User: I have a nanobody designed against an ACT domain-containing protein from Pseudonocardia sulfidoxydans. How does it sit?

Target: MTALLSDRAAAPAVTYPSHRRVTAYVAGGLDGVLRVVTMLRGRRYKVRDLSVEVCDGVVESVVSCTVALTADEAALLVERLRRMPAVVSAEQV

Starting nanobody: QVQLQESGGGLVQAGGSLRLSCAASGSLISKNAITWYRQAPGKQREWVATMNIDGNTAYASSVEGRFTLSRDNAKNTVYLQMNSLKPEDTAVYYCNLFLGGKRYWGQGTQVTVSS

Predicted structure:
């Protein structure tokens, strides 16, 4: 009877996301911005404080947002952004 | 040390072609997005095209269909093939790499397209 209780070893550690700021520099004006936002929505990132500065032609547009992510998830998001066409660079701030 | 060097610019008649090269130090071409910008006299520098580490490309609408990026990882070089050139393409062309929060620029190569 008591053997069943011994299988209640500690649950795996729970990793909680924290609010992390990510910025992408995007070419292609509004179309580039849309691609980034669409990716964020399509992958269901918990986006807050989304800010966008759309720039035509001479500088990159800037997409910044706060996302509830673990450290590993934030690194993955930055890598995904860097692999998108028209994303010139991305960084966690 | 990050070093970028552009070459291949020159004078060409409208409708002509040029191929620009961006040679980078180390293995930077295969590990980073490489971006071409251009700056015409009296104007701000503008984005032309980007190749990411997977070889995926994006182009400014003004050059799409006329310009093509390619790379040679063994030579650590990115190429910009420019076809159907117009006088509006006249500019200094720069390659750029954004690494570690900093932009690294080449010296630029002049492209002049005469009518």
């Amino acid at each position: 009877m008591t053997a069943l209780l011994s299988d209640r070893a500690a649950a795996p550690a729970v990793t909680y996301p924290s609010h992390r700021r990510v910025t992408a520099y995007v070419a292609g004006g509004l179309d580039g911005v849309l691609r980034v936002v669409t990716m964020l929505r399509g992958r269901r990132y918990k986006v807050r404080d989304l800010s966008v500065e759309v720039c035509d032609g001479v500088v990159e547009s800037v997409v910044s947002c706060t996302v509830a992510l673990t450290a590993d998830e934030a690194a993955l998001l930055v890598e995904r952004l860097r692999r998108m066409p028209a994303v010139v660079s991305a960084e966690q701030v | 040390q990050v070093q970028l060097q552009e070459s291949g610019g020159g004078l060409v008649q409208a409708g002509g072609s040029l191929r620009l090269s961006c040679a980078a130090s180390g293995s930077l071409i295969s590990k980073n997005a490489i971006t071409w910008y251009r700056q015409a006299p009296g104007k701000q520098r503008e984005w032309v095209a980007t190749m990411n580490i997977d070889g995926n490309t994006a182009y400014a609408s003004s050059v799409e269909g006329r310009f093509t990026l390619s790379r040679d990882n063994a030579k650590n070089t990115v190429y910009l093939q420019m076809n159907s050139l117009k006088p509006e393409d006249t500019a200094v062309y720069y390659c750029n790499l954004f690494l570690g929060g900093k932009r690294y620029w080449g010296q630029g190569t002049q492209v002049t397209v005469s009518s």

Model: The structures here are computer models, so every effect on binding is a prediction, not a measurement. Numbering is sequential, not an antibody scheme.

In CDR2, Asn52 hydrogen-bonds to the backbone of target Arg83, Asp54 forms a salt bridge with that arginine, and Ala58 rests against target Pro85 and Ala86. In CDR3, Phe98 lies against target Tyr25 and Ser89, while Arg103 pairs with target Glu60. From the framework, Tyr37 hydrogen-bonds to the same glutamate, and Gln44 and Trp47 meet target Val58 and Ala27, respectively. This design is the first baseline.

User: After Thr35→Ala and Ile53→Leu in the nanobody, how well does it bind?

Model: Probably less well than before, so the baseline stays. Thr35 in CDR1 only grazes target Val88, and Ile53 in CDR2 brushes target Glu79 and Arg83. The mutant has no reliable modelled placement. Such light contacts don't explain the loss, and neither swap can be singled out.

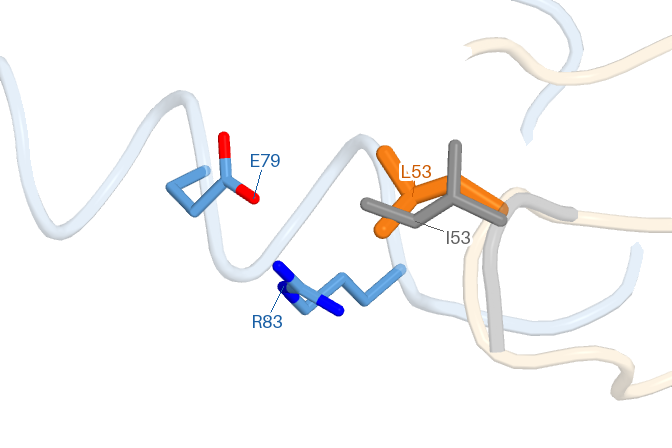
Ile53→Leu near target Glu79 and Arg83, with the mutant overlaid on the earlier pose, the old side chain gray, the new one orange and target residues blue. Only one of the repeated predictions is pictured each time, with dashes for its possible hydrogen bonds; the text follows the consensus of the predictions, so the two can differ.

User: How does Gly101→Arg alter the way the binder recognises the target?

Model: Recognition is predicted to be about unchanged. Gly101 in CDR3 hardly reaches target Glu91. The arginine hydrogen-bonds to the backbone of target Gln92, and binder Thr35 settles against target Val88, but these additions bring no clear benefit. The swap is not kept.

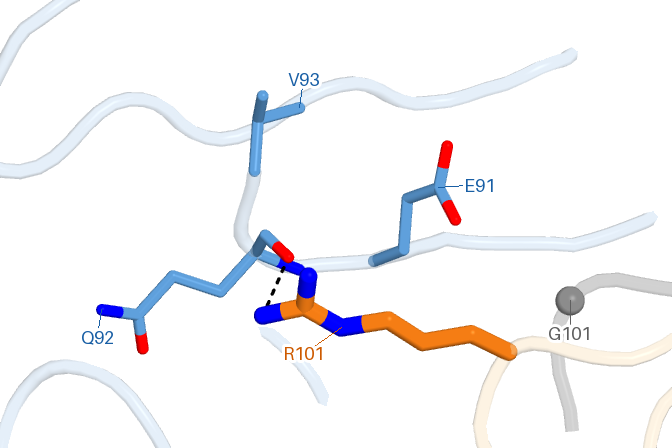
Gly101→Arg with target Glu91, Gln92 and Val93.

User: I'm worried Lys102→Arg with Arg103→Asn might wreck binding. Should I be?

Model: No, the pair is predicted to enhance it, and this mutant becomes the baseline. Binder position 102 has no stable target contact with either side chain. At 103, the salt bridge to target Glu60 becomes a hydrogen bond. Binder Tyr37 loses its bond to that glutamate, while Phe98 gains contact with target Val88. A shorter partner for Glu60 may let CDR3 seat better, though the credit belongs to both swaps together.

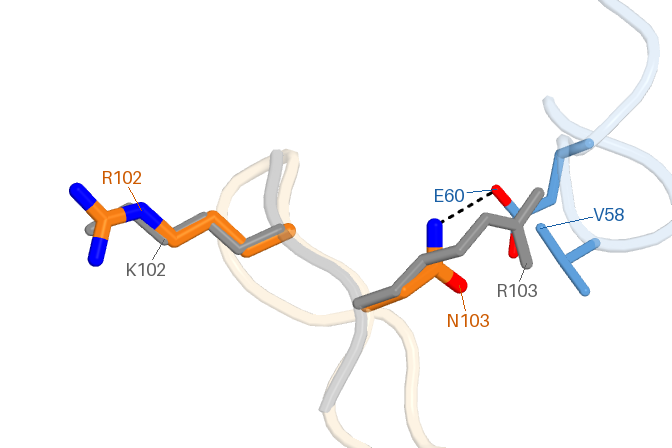
Arg103→Asn and Lys102→Arg near target Val58 and Glu60, with the old binder overlaid on the new pose.

User: How well does it bind after Asn103→His?

Model: Probably far less well, so Asn103 stays. The asparagine hydrogen-bonds to target Glu60, whereas the histidine mutant cannot be placed with confidence. Histidine can donate hydrogen bonds too, but its rigid ring may not present a donor at the angle that asparagine or flexible arginine can.

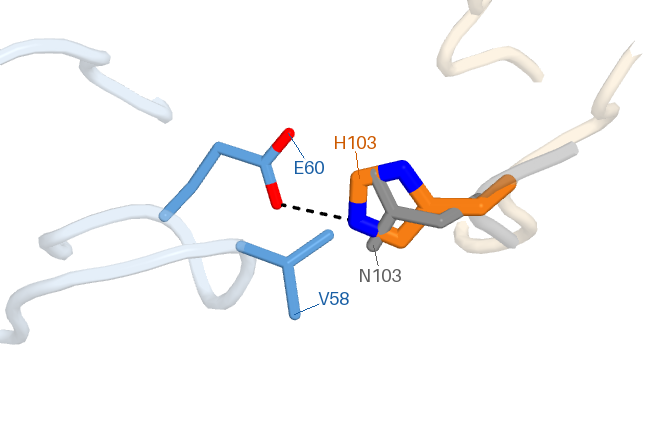
Asn103→His with target Val58 and Glu60.

User: What does Asn103→Ile do to recognition?

Model: It is predicted to worsen, and the baseline holds. Isoleucine's side chain cannot replace the hydrogen bond to target Glu60, and the binding pose becomes uncertain. Together with histidine, this suggests that the position needs both a donor and a suitable shape.

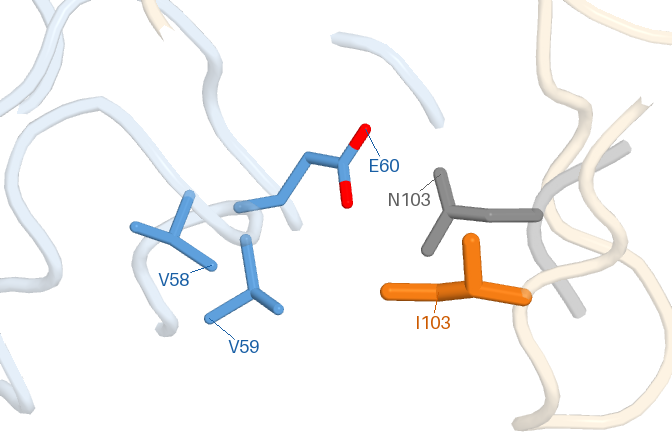
Asn103→Ile with target Val58, Val59 and Glu60.

User: Should I worry about Asn52→Gln with Ala58→Ile?

Model: Yes, binding is predicted to worsen sharply, so both are dropped. In the baseline, Asn52 hydrogen-bonds to the backbone of target Arg83 and Met84, and Ala58 nestles against target Pro85 and Ala86. No dependable pose emerges for the mutant. Both swaps add bulk where CDR2 lies close to the target, so crowding is plausible, but either could be responsible.

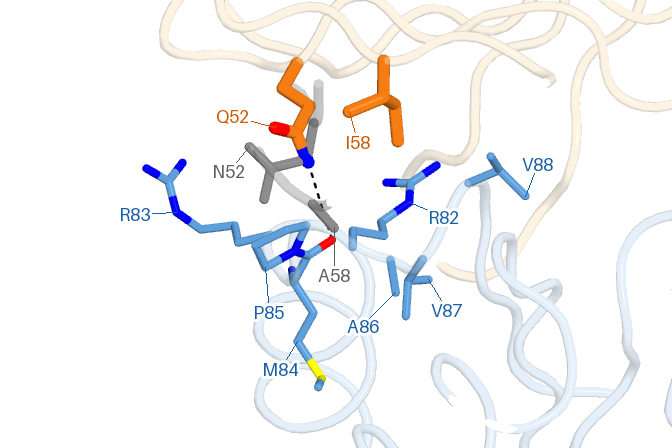
Asn52→Gln and Ala58→Ile beside the target stretch from Arg82 to Val88.

User: After Ile53→Gly and Ala58→Gly, how well does it bind?

Model: Probably less well, and the baseline is unchanged. Position 53 loses its light touch on target Arg82 and Arg83. Without its methyl group, position 58 leaves target Ala86 and only skims Pro85. Binder Asn52 gains a hydrogen bond to the backbone of target Arg82, but that apparently cannot offset the lost packing, or perhaps the flexibility that glycines bring.

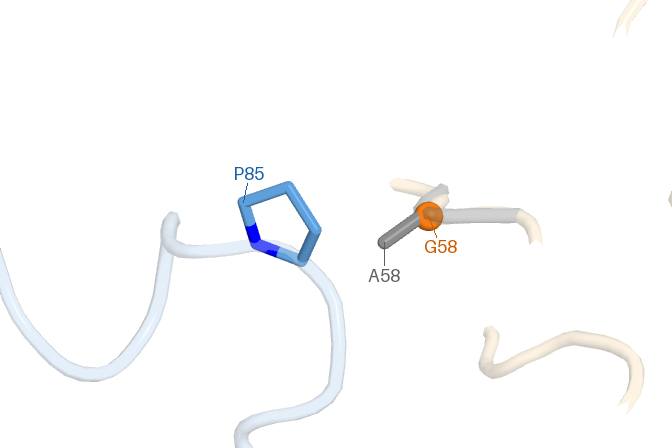
Ala58→Gly near target Pro85, with the old binder overlaid on the new pose.

User: How does Gly101→Arg alter recognition on the current baseline?

Model: Recognition is predicted to improve greatly, making this the new baseline. Gly101 has no lasting target contact here, whereas the arginine hydrogen-bonds to target Tyr25 and forms a salt bridge with target Glu91. Its long, positively charged side chain suits that pair of strand residues.

The same swap made little difference before Arg102 and Asn103 were in place. Those neighbours may position the loop so that the arginine finds better partners, which shows how much a swap can depend on its background.

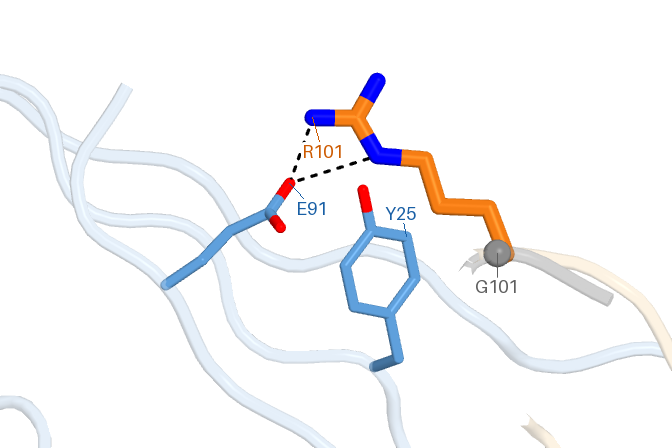
Gly101→Arg with target Tyr25 and Glu91.

User: Could Ile29→Val wreck binding?

Model: No, it seems to leave predicted binding alone. Neither side chain at this CDR1 position keeps in contact with the target, so trimming a carbon changes little. The baseline retains Ile29.

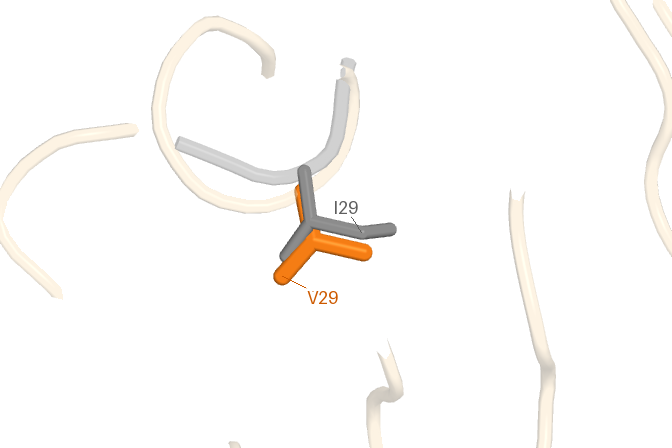
Ile29→Val, with no target residue close enough to be drawn.

User: With Asn56→Tyr and Arg101→Pro, how well does it bind?

Model: Probably much less well, so neither is adopted. Asn56 in CDR2 hydrogen-bonds to the backbone of target Arg83, and Arg101 engages target Tyr25 and Glu91. The mutant has no trustworthy placement. Proline cannot make arginine's bonds and restricts the loop, while tyrosine is much bulkier than asparagine. Their separate costs are unknown.

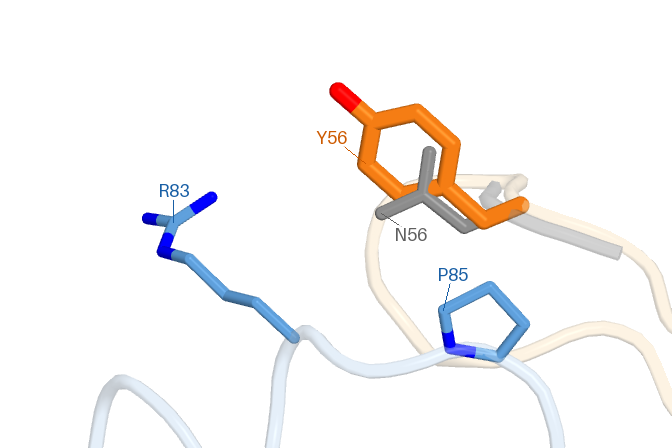
Asn56→Tyr with target Arg83 and Pro85.

User: How does Ala58→Ser alter recognition?

Model: It is predicted to worsen, so Ala58 stays. Serine still lies against target Pro85 and Ala86, so the contacts alone don't explain the drop. One possibility is that its hydroxyl gives up water for a nonpolar surface that offers little in return.

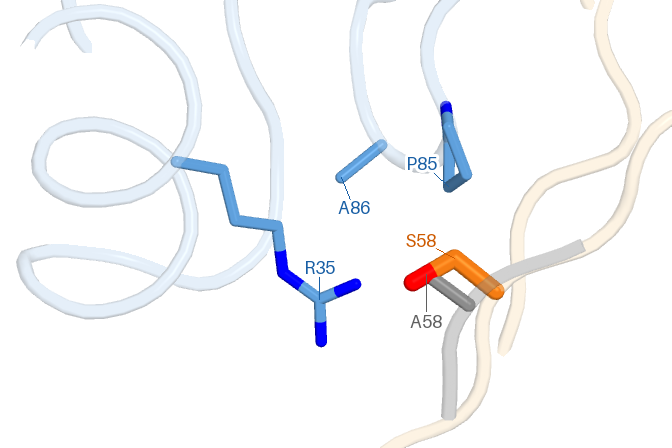
Ala58→Ser with target Arg35, Pro85 and Ala86.

User: I'm worried about Asn52→Asp. Should I be?

Model: Yes, binding is predicted to weaken, and the swap is set aside. In this baseline, Asn52 hydrogen-bonds to the backbone of target Arg82, Arg83 and Met84, where a helix ends. Aspartate still touches Arg83 but keeps only the Met84 bond. Helix ends like this expose carbonyl oxygens, which asparagine's amide can donate to and a charged aspartate's side chain cannot. That probably matters more than the nearby positive charges.

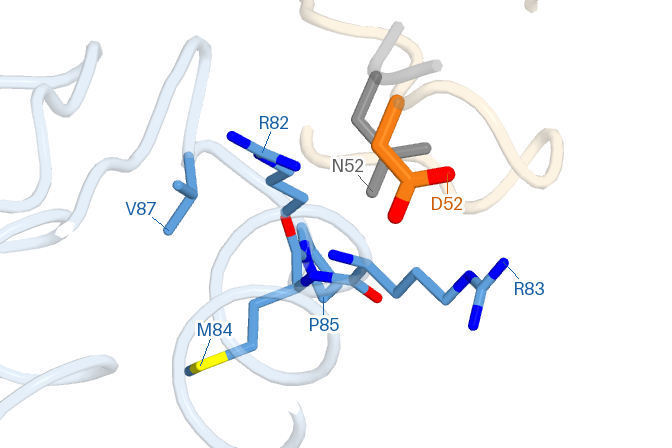
Asn52→Asp with target Arg82, Arg83, Met84, Pro85 and Val87.

User: After Asn56→Leu and Phe98→Asn, how well does it bind?

Model: Probably far less well, leaving the baseline as it is. Asn56 bonds to the backbone of target Arg83, and Phe98 fits among target Tyr25, Glu60, Val88 and Ser89. The mutant's pose is unresolved. Leucine has no side-chain donor and asparagine lacks the ring's broad nonpolar face, so either swap could do the damage.

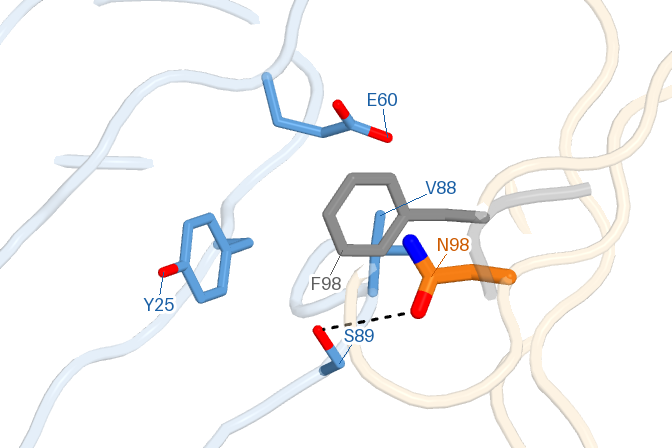
Phe98→Asn with target Tyr25, Glu60, Val88 and Ser89.

User: How do Thr57→Asn and Phe98→Ile change recognition?

Model: It is predicted to worsen severely, and both are discarded. Thr57 in CDR2 only brushes target Pro85, while Phe98 makes the broad contact around target Tyr25 and Val88. The mutant has no convincing modelled position. Isoleucine is nonpolar, so the flat ring's size and shape may matter, although neither mutant at 98 changes that position alone.

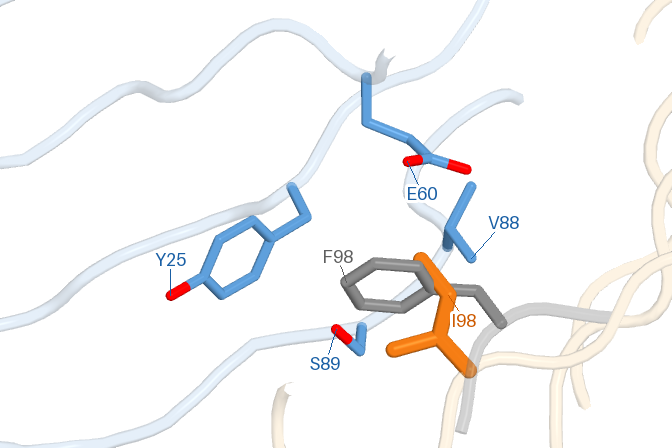
Phe98→Ile with target Tyr25, Glu60, Val88 and Ser89.

User: Might Asp54→Val wreck binding?

Model: No, it is predicted to enhance it, and this mutant becomes the baseline. Valine gives up the salt bridge with target Arg83 but still rests against that residue. Binder framework residue Arg45 also gains a hydrogen bond to the backbone of target Val58. An exposed salt bridge can be worth little because water competes for both charges, so nonpolar contact with arginine's carbon chain may serve better.

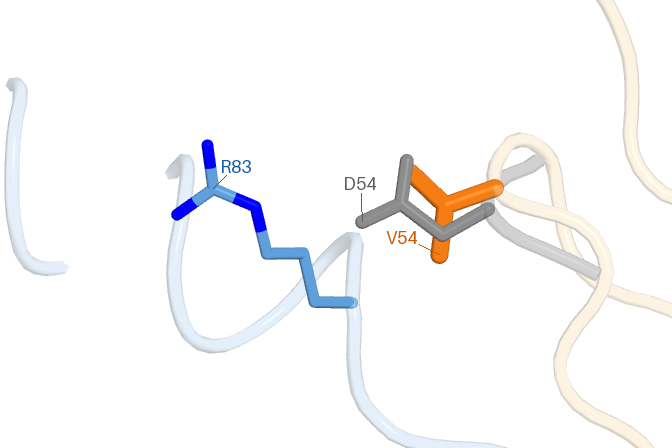
Asp54→Val with target Arg83.

User: On this baseline, how well does it bind after Ile29→Val?

Model: Probably about as well as before. Binder position 29 again makes no sustained target contact with either residue, and the swap is not kept.

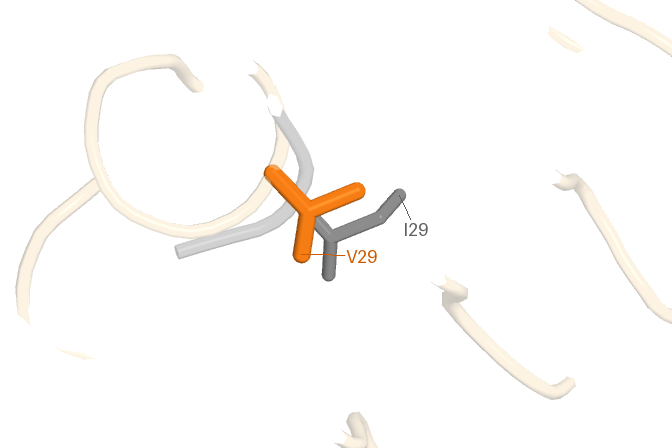
Ile29→Val, with no target residue near enough to show.

User: Which design is best overall, and what does this target want?

Model: The best carries Asp54→Val, Gly101→Arg, Lys102→Arg and Arg103→Asn. It is predicted to bind far better than the starting nanobody, with a confidently modelled interface.

Final nanobody: QVQLQESGGGLVQAGGSLRLSCAASGSLISKNAITWYRQAPGKQREWVATMNIVGNTAYASSVEGRFTLSRDNAKNTVYLQMNSLKPEDTAVYYCNLFLGRRNYWGQGTQVTVSS

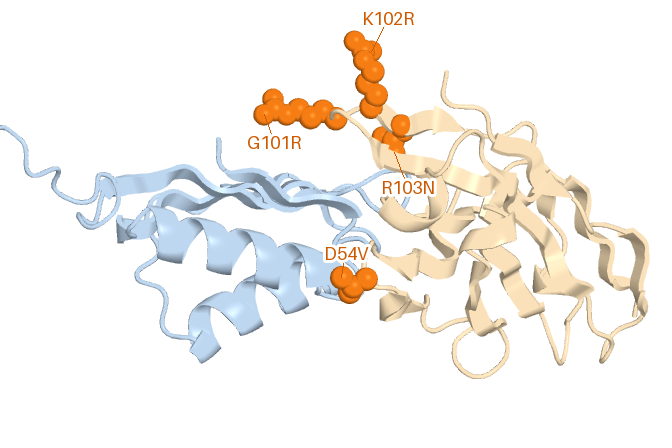
The whole final complex, with the target pale blue, the binder pale orange and side chains that differ from the start as orange spheres.

In CDR2, the predictions favor Asn52 and Asn56 as donors to the target backbone around Arg83, nonpolar Val54 against that arginine, and small, nonpolar Ala58 against target Pro85 and Ala86. In CDR3, they favor Arg101 reaching target Tyr25 and Glu91, alongside Arg102 and an Asn103 that bonds to target Glu60. Aromatic Phe98 covers the patch around target Tyr25 and Val88. Framework residues Tyr37, Arg45 and Trp47 hold the target loop from Gly57 to Val59, though none is tested by a swap.

The predictions argue against aspartate at binder position 52, serine at 58, and histidine or isoleucine at 103. Paired swaps also caution, less conclusively, against enlarging 52 or 58, putting glycines at 53 and 58, replacing Asn56 or Phe98, and placing proline at 101.